The target is a subtilisin inhibitor-like protein from Antricoccus suffuscus: MYPTVHIDHFQSPSGNLACMIIDDGSAPSSVRCDVLSHTFTPPQEPPGGCGATGFGSSIALAPGVPARFICAGDTVADPSLPVLAYGTTSVVGTFSCDSKEDGIVCADLGSGHWFRIAKASYSLN

The starting design is an 80-residue minibinder: RLRFREISDDDFRRYIRRFRRWARRYRRRHPGSSVRFYAYRARLRLDDGRSYVAFAFIVIDDDGNILFQKFFRFRLRRDR

The two are predicted to dock like this:
């Protein structure tokens, strides 16, 4: 098991991934990670799409539902964020995120839904 | 690239209106669907015990899926 910290907003060691966890009681809760540069092909936008908002660089979980790419035109990345070192987990409320050399894996501990986001690939559950 | 920024009360009202319009357009494209719009403040912890407040706009469908998110870093106004 990885060493555990409790940081709500962080970046990967390369700075290419950044995540934000909100589970502070203000609702709704979520974890979102953004990838700044990726080589994977994102999934097709759902029917109706994102309109003028961007798609393909942000994956999120809400409690109790599968992970998905979301409509987002901003970024949660910032070079001043604390780094979640490889082999470290951040746990905030119902969410955990593992920092790995092959991307970040975030899960909803209550439901078991999760995603992985990396430069070259992603996984949704 | 886009970054978090502090926002004024006027900026906040503008963003609320923008996201409400987005939700209305979504409903027109998906007749019979229902979406909920949330605008709220969240306190976020960093690695040295420091924290800050982020302002979040989120659109969620009936099943609980997040369709849209936007975040701002936000300093609370004071009247002292």

The site spans strands and loops of the target. The binder's first strand runs past target D8, I22 and P28, its third strand pairs with the backbone of target C71, and binder F4 and F71 both lie against target M20 and V76. Every structure and binding outcome here is computed rather than measured. Each mutant is made from and compared with the reference, the best design so far, initially the starting design.

Q: Does the N65M, L67V, Q69I mutant retain, exceed or fall short of the reference's predicted binding?

A: It falls far short. In the reference, binder N65 touches target R68, binder L67 and Q69 pair with the backbone of target C71, and Q69 also hydrogen-bonds to target S30. Isoleucine cannot make that side-chain bond, but the mutant has no reliable placement, and no single mutation can be blamed.

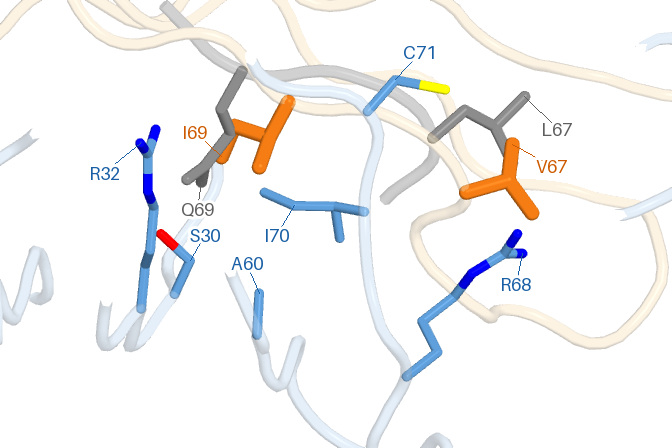
Q69I and L67V are overlaid on the reference pose near target S30, I70 and C71, with old side chains gray, new ones orange and target residues blue. Only one of the repeated predictions is pictured each time, with dashes for its possible hydrogen bonds; only those that persist from model to model count as bonds in the text.

Q: True or false: I66D strengthens predicted binding?

A: False; it gets much weaker. Binder I66, in a loop, rests against target A62 and I70. The mutant cannot be placed confidently, plausibly because a charge suits this nonpolar patch poorly.

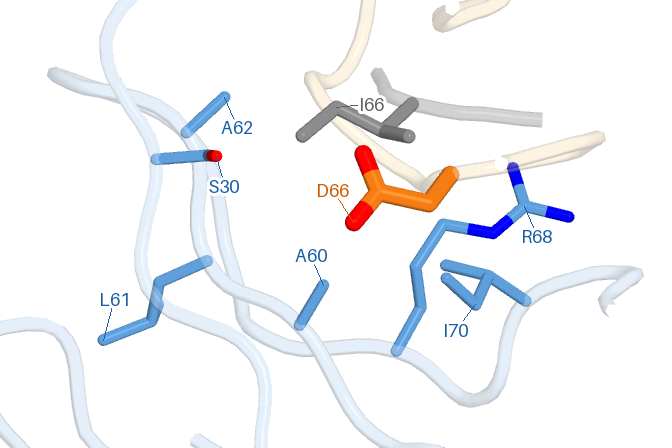
I66D is overlaid on the reference pose near target A62 and I70.

Q: What do Y40R, N65R and I66V together mean for binding?

A: Essentially unaltered binding is predicted. Binder R40 keeps target S26 and A27 but loses I22 and P28. Binder R65 adds target V65, while binder V66 keeps only target I70. Gains and losses may cancel.

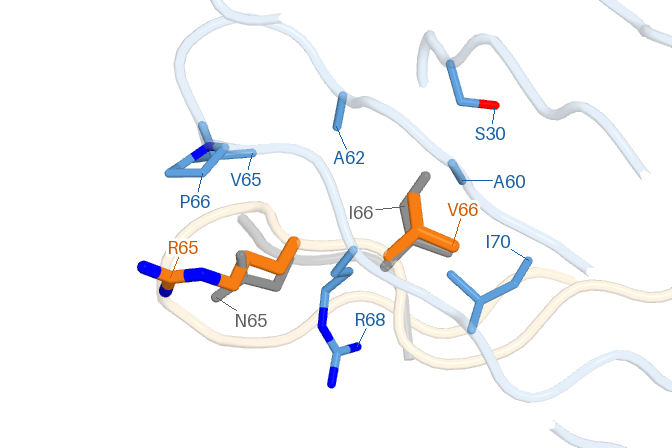
I66V and N65R appear beside target A62, V65, R68 and I70.

Q: Will the target be bound less tightly after Y40Q?

A: No, about equally tightly in the prediction. On the binder's first strand, Y40 touches target I22, S26, A27 and P28 and hydrogen-bonds to the P28 backbone. Glutamine keeps only A27, though new bonds from binder Q69 and K70 to target G73 may compensate.

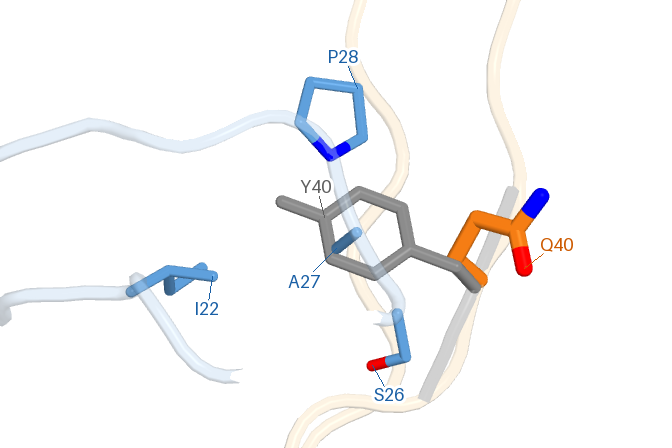
Y40Q is shown with target I22, S26, A27 and P28.

Q: Does Y26F retain, exceed or fall short of the reference's modelled binding?

A: It retains it. Neither ring at this binder helix position touches the target steadily, so the hydroxyl seems dispensable.

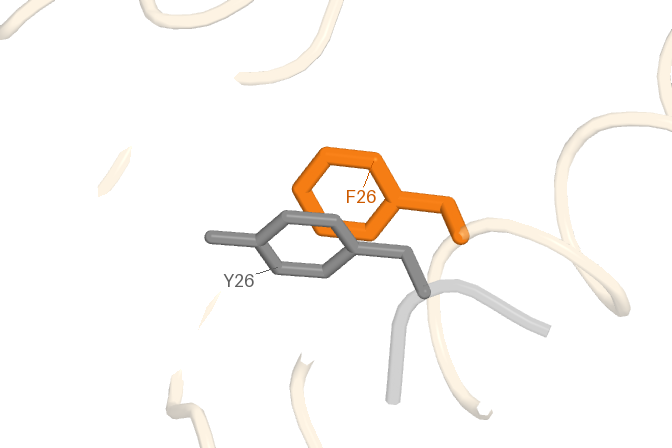
Y26F is shown with the old binder overlaid on the new pose.

Q: True or false: R41H strengthens predicted binding?

A: False; it gets much weaker. The backbone of binder R41 hydrogen-bonds to target S26, which histidine only grazes, and binder Y40 loses its bond to target P28. Histidine may disturb how the first strand sits.

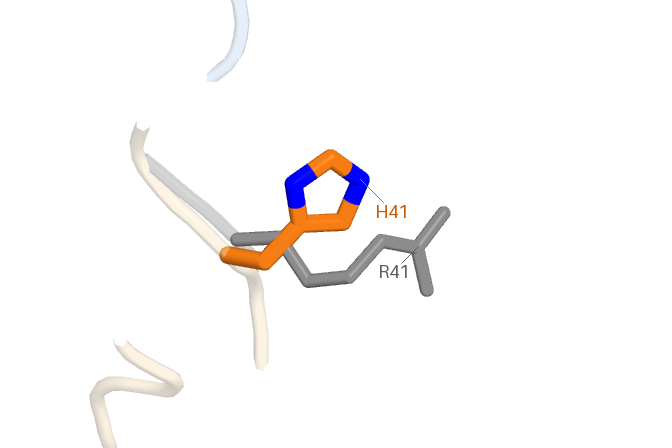
R41H is shown with no target residue close enough to draw.

Q: What is the binding consequence of Y40V?

A: Predicted binding is about the same. Valine keeps only contact with target P28, without the hydrogen bond, again suggesting that tyrosine's wider reach is optional.

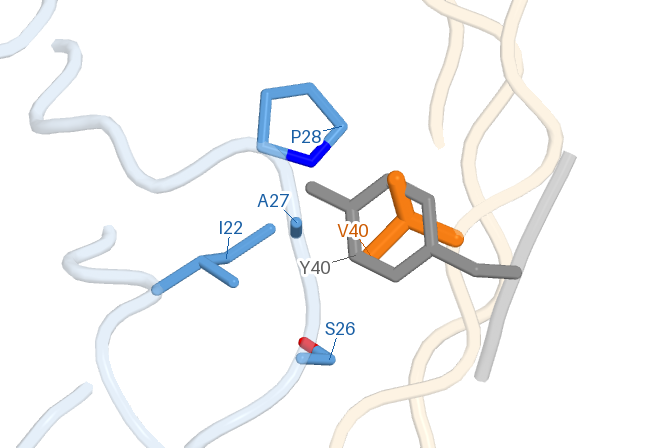
Y40V appears with target I22, S26, A27 and P28.

Q: Will the target be bound less tightly after L67G?

A: Yes, far less tightly, the prediction suggests, and no dependable pose emerges. Binder L67 pairs with target C71 through its backbone. Glycine could do likewise, but its flexibility may unsettle the third strand.

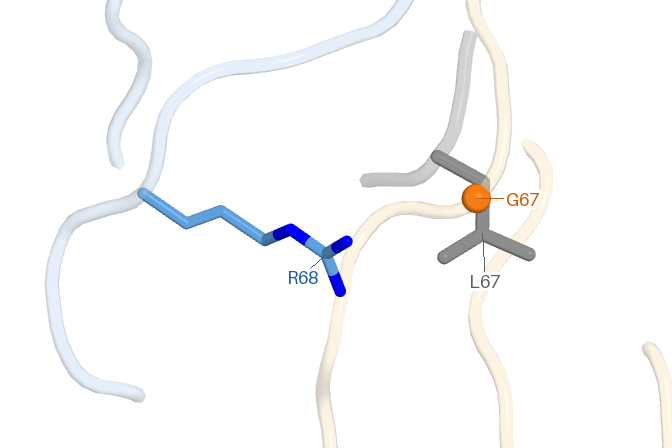
L67G is overlaid on the reference pose near target R68.

Q: Does Y40L retain, exceed or fall short of the reference's computed binding?

A: It retains it. Like valine, leucine touches only target P28, and losing the ring and hydroxyl appears to cost little.

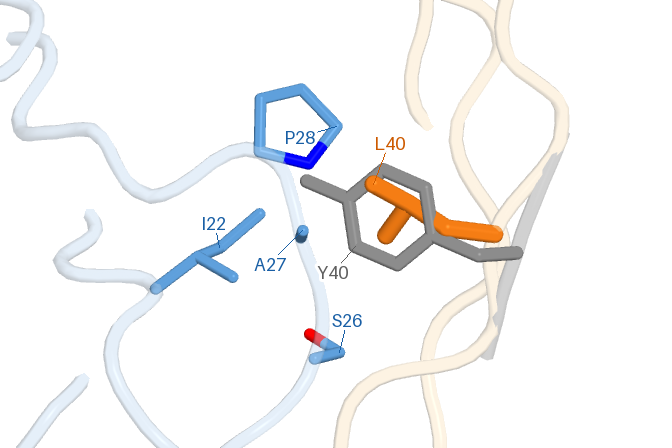
Y40L is drawn beside target I22, S26, A27 and P28.

Q: True or false: Y52F strengthens predicted binding?

A: False; it gets weaker. On the binder's second strand, Y52 leans on target H9 and hydrogen-bonds to it. Phenylalanine lacks only the hydroxyl yet keeps no steady contact, so that bond probably matters.

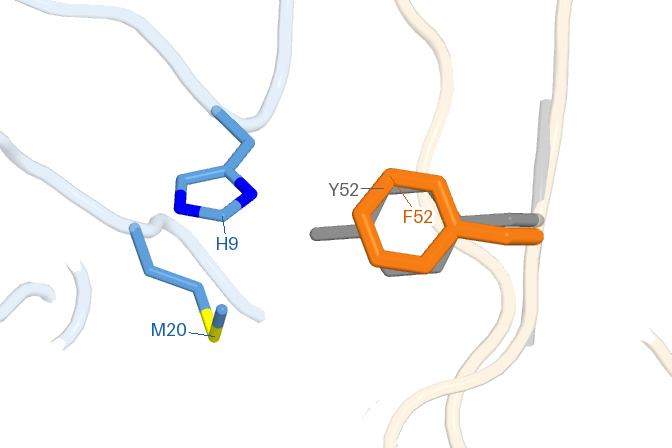
Y52F appears with target H9 and M20.

Q: How does L44I affect binding?

A: Enhanced binding is predicted, and this mutant becomes the reference. Isoleucine keeps leucine's contacts with target D8 and M20 and adds H9. Branching near the backbone may suit both the binder's first strand and this patch.

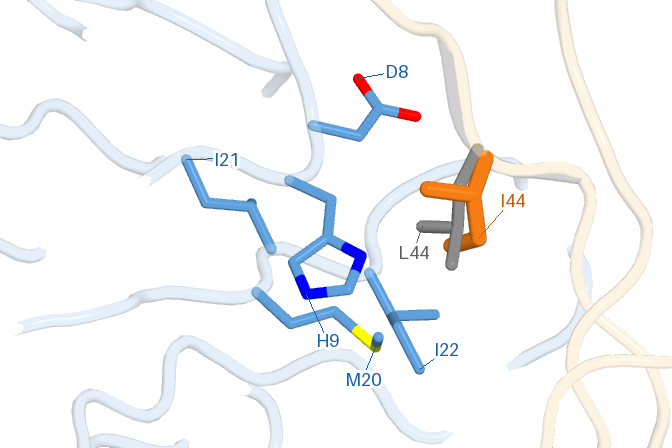
L44I is shown against target D8, H9 and M20.

Q: Will the target be bound less tightly after R3E, R29Q and G64Y?

A: Yes, much less tightly in the prediction. Binder position 3 loses its contact with target P79, and helix position 29 loses its bond to the target G48 backbone. Binder Y64, like the glycine, only skims target A62 and V65. The separate effects are unknown.

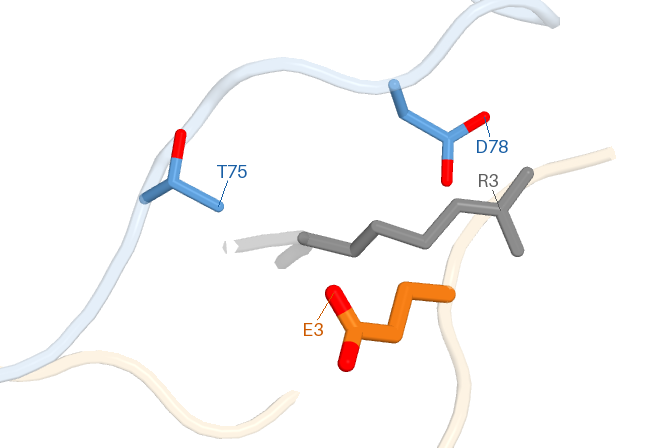
R3E appears near target T75 and D78, with the old binder overlaid on the new pose.

Q: Does I58Q retain, exceed or fall short of the reference's predicted binding?

A: It exceeds it, so I58Q joins L44I in the reference. Both side chains at this second-strand position merely brush target P28 and S30, leaving the gain unexplained.

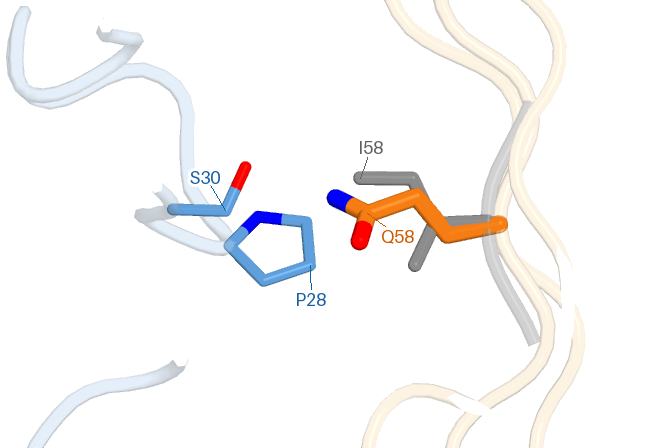
I58Q is drawn near target P28 and S30.

Q: True or false: L2P, Y40R and N65H together strengthen predicted binding?

A: True, it improves, and all three enter the reference. Binder position 2 moves from target T75 to L36, binder R40 trades target P28 for S26, and binder H65 adds target V65 to R68. Binder F4 also gains packing and a backbone hydrogen bond with target D78. The credit belongs to the set.

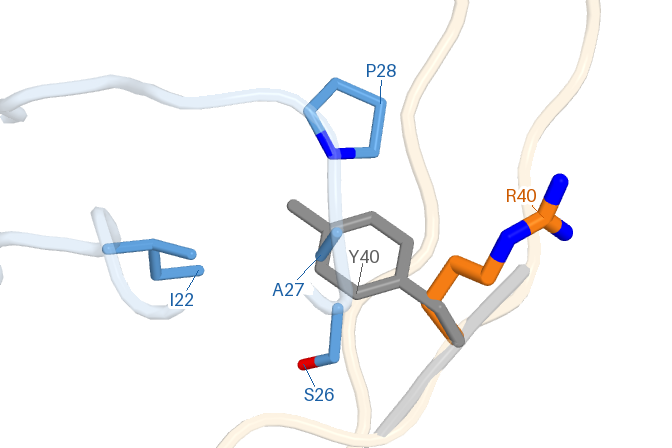
Y40R appears beside target I22, S26, A27 and P28.

Q: What do Y38Q, Y52T and K70M do to binding?

A: Greatly reduced binding is predicted. Binder Q38 still touches target P28, and binder M70 adds target G73 to D74, but binder T52 loses the bond to target H9. Binder P2, R3 and F4 also shed contacts. The H9 loss echoes Y52F, though it is not isolated here.

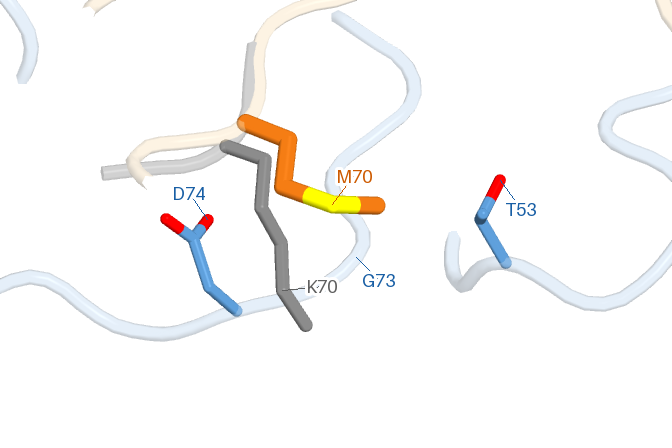
K70M is shown with target T53, G73 and D74.

Q: Will the target be bound less tightly after A42Y?

A: Yes, less tightly as modelled. Binder A42, on the first strand, hardly reaches the target, whereas tyrosine meets target I22 and D24 and bonds to the P28 backbone. These added contacts do not explain the decline, though crowding might.

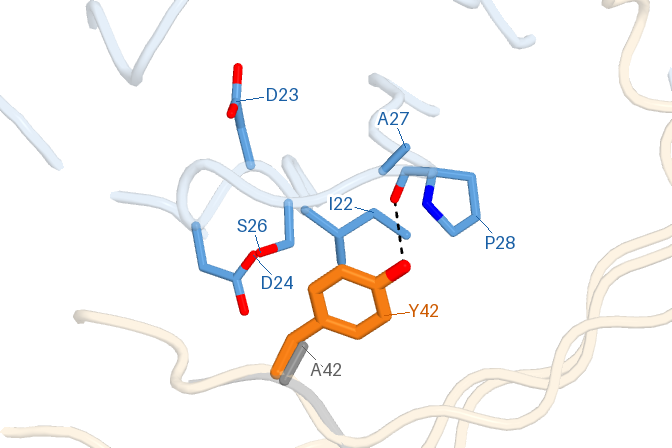
A42Y appears among target I22, D24 and P28.

Q: Does the R3E, F4L, L67E mutant retain, exceed or fall short of the reference's predicted binding?

A: It falls far short, and the pose shifts. Binder E3 loses target P79, and binder L4 keeps none of phenylalanine's contacts with target H9, M20, V76, A77 and D78. Binder E67 still pairs with target C71. This points toward the binder's N-terminal loop without singling out a mutation.

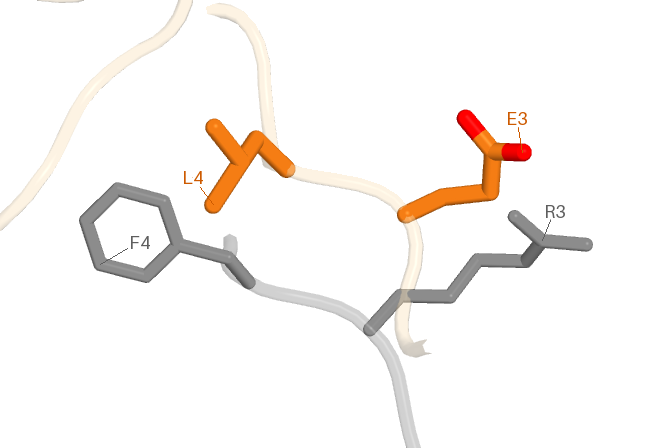
F4L and R3E are shown with the old binder overlaid on the new pose.

Q: True or false: H65Y strengthens predicted binding?

A: False; it gets weaker. Tyrosine keeps target V65 and R68 and adds P66, while binder W22 loses contact with target C71. That loss may contribute, but the cause is unclear.

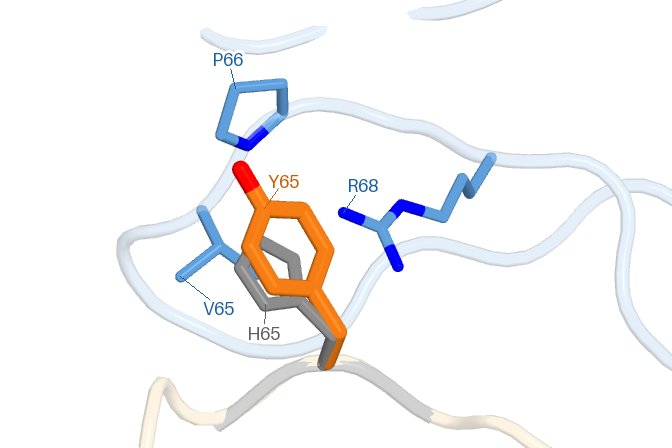
H65Y is drawn with target V65, P66 and R68.

The best design carries L2P, Y40R, L44I, I58Q and N65H and is predicted to bind far better than the start: RPRFREISDDDFRRYIRRFRRWARRYRRRHPGSSVRFYARRARIRLDDGRSYVAFAFQVIDDDGHILFQKFFRFRLRRDR

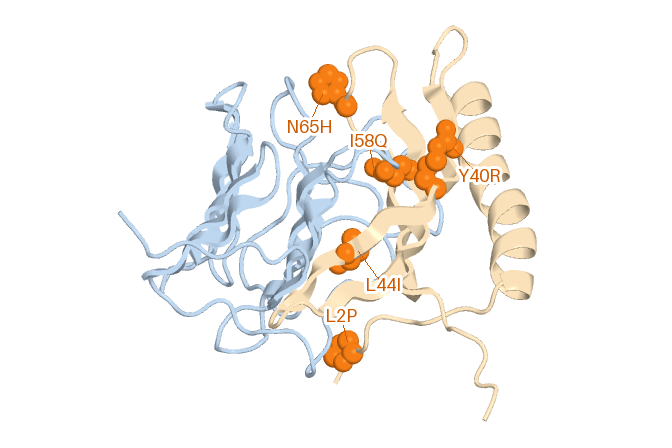
The final complex shows the target in pale blue and the binder in pale orange, with changed side chains as orange spheres.

The predictions favor a binder whose first strand makes backbone hydrogen bonds to target D8, D24 and S26, and whose third strand pairs with target C71 through binder L67 and Q69. Around target H9, M20 and V76, the best design uses aromatic F4 and F71, neither tested alone, along with branched I44 and the hydroxyl of Y52.

Elsewhere on the binder, the predictions favor arginine at 41, a small residue at 42, a nonpolar one at 66, histidine over tyrosine at 65, and glutamine at 58, which bonds to the target P28 backbone in the final model. Position 40 tolerates varied side chains. The predictions argue against aspartate at 66, glycine at 67, histidine at 41 and losing the bond to target H9. They also discourage adding bulk merely for contact, since tyrosine at 42 or 65 touches more of the target yet weakens predicted binding.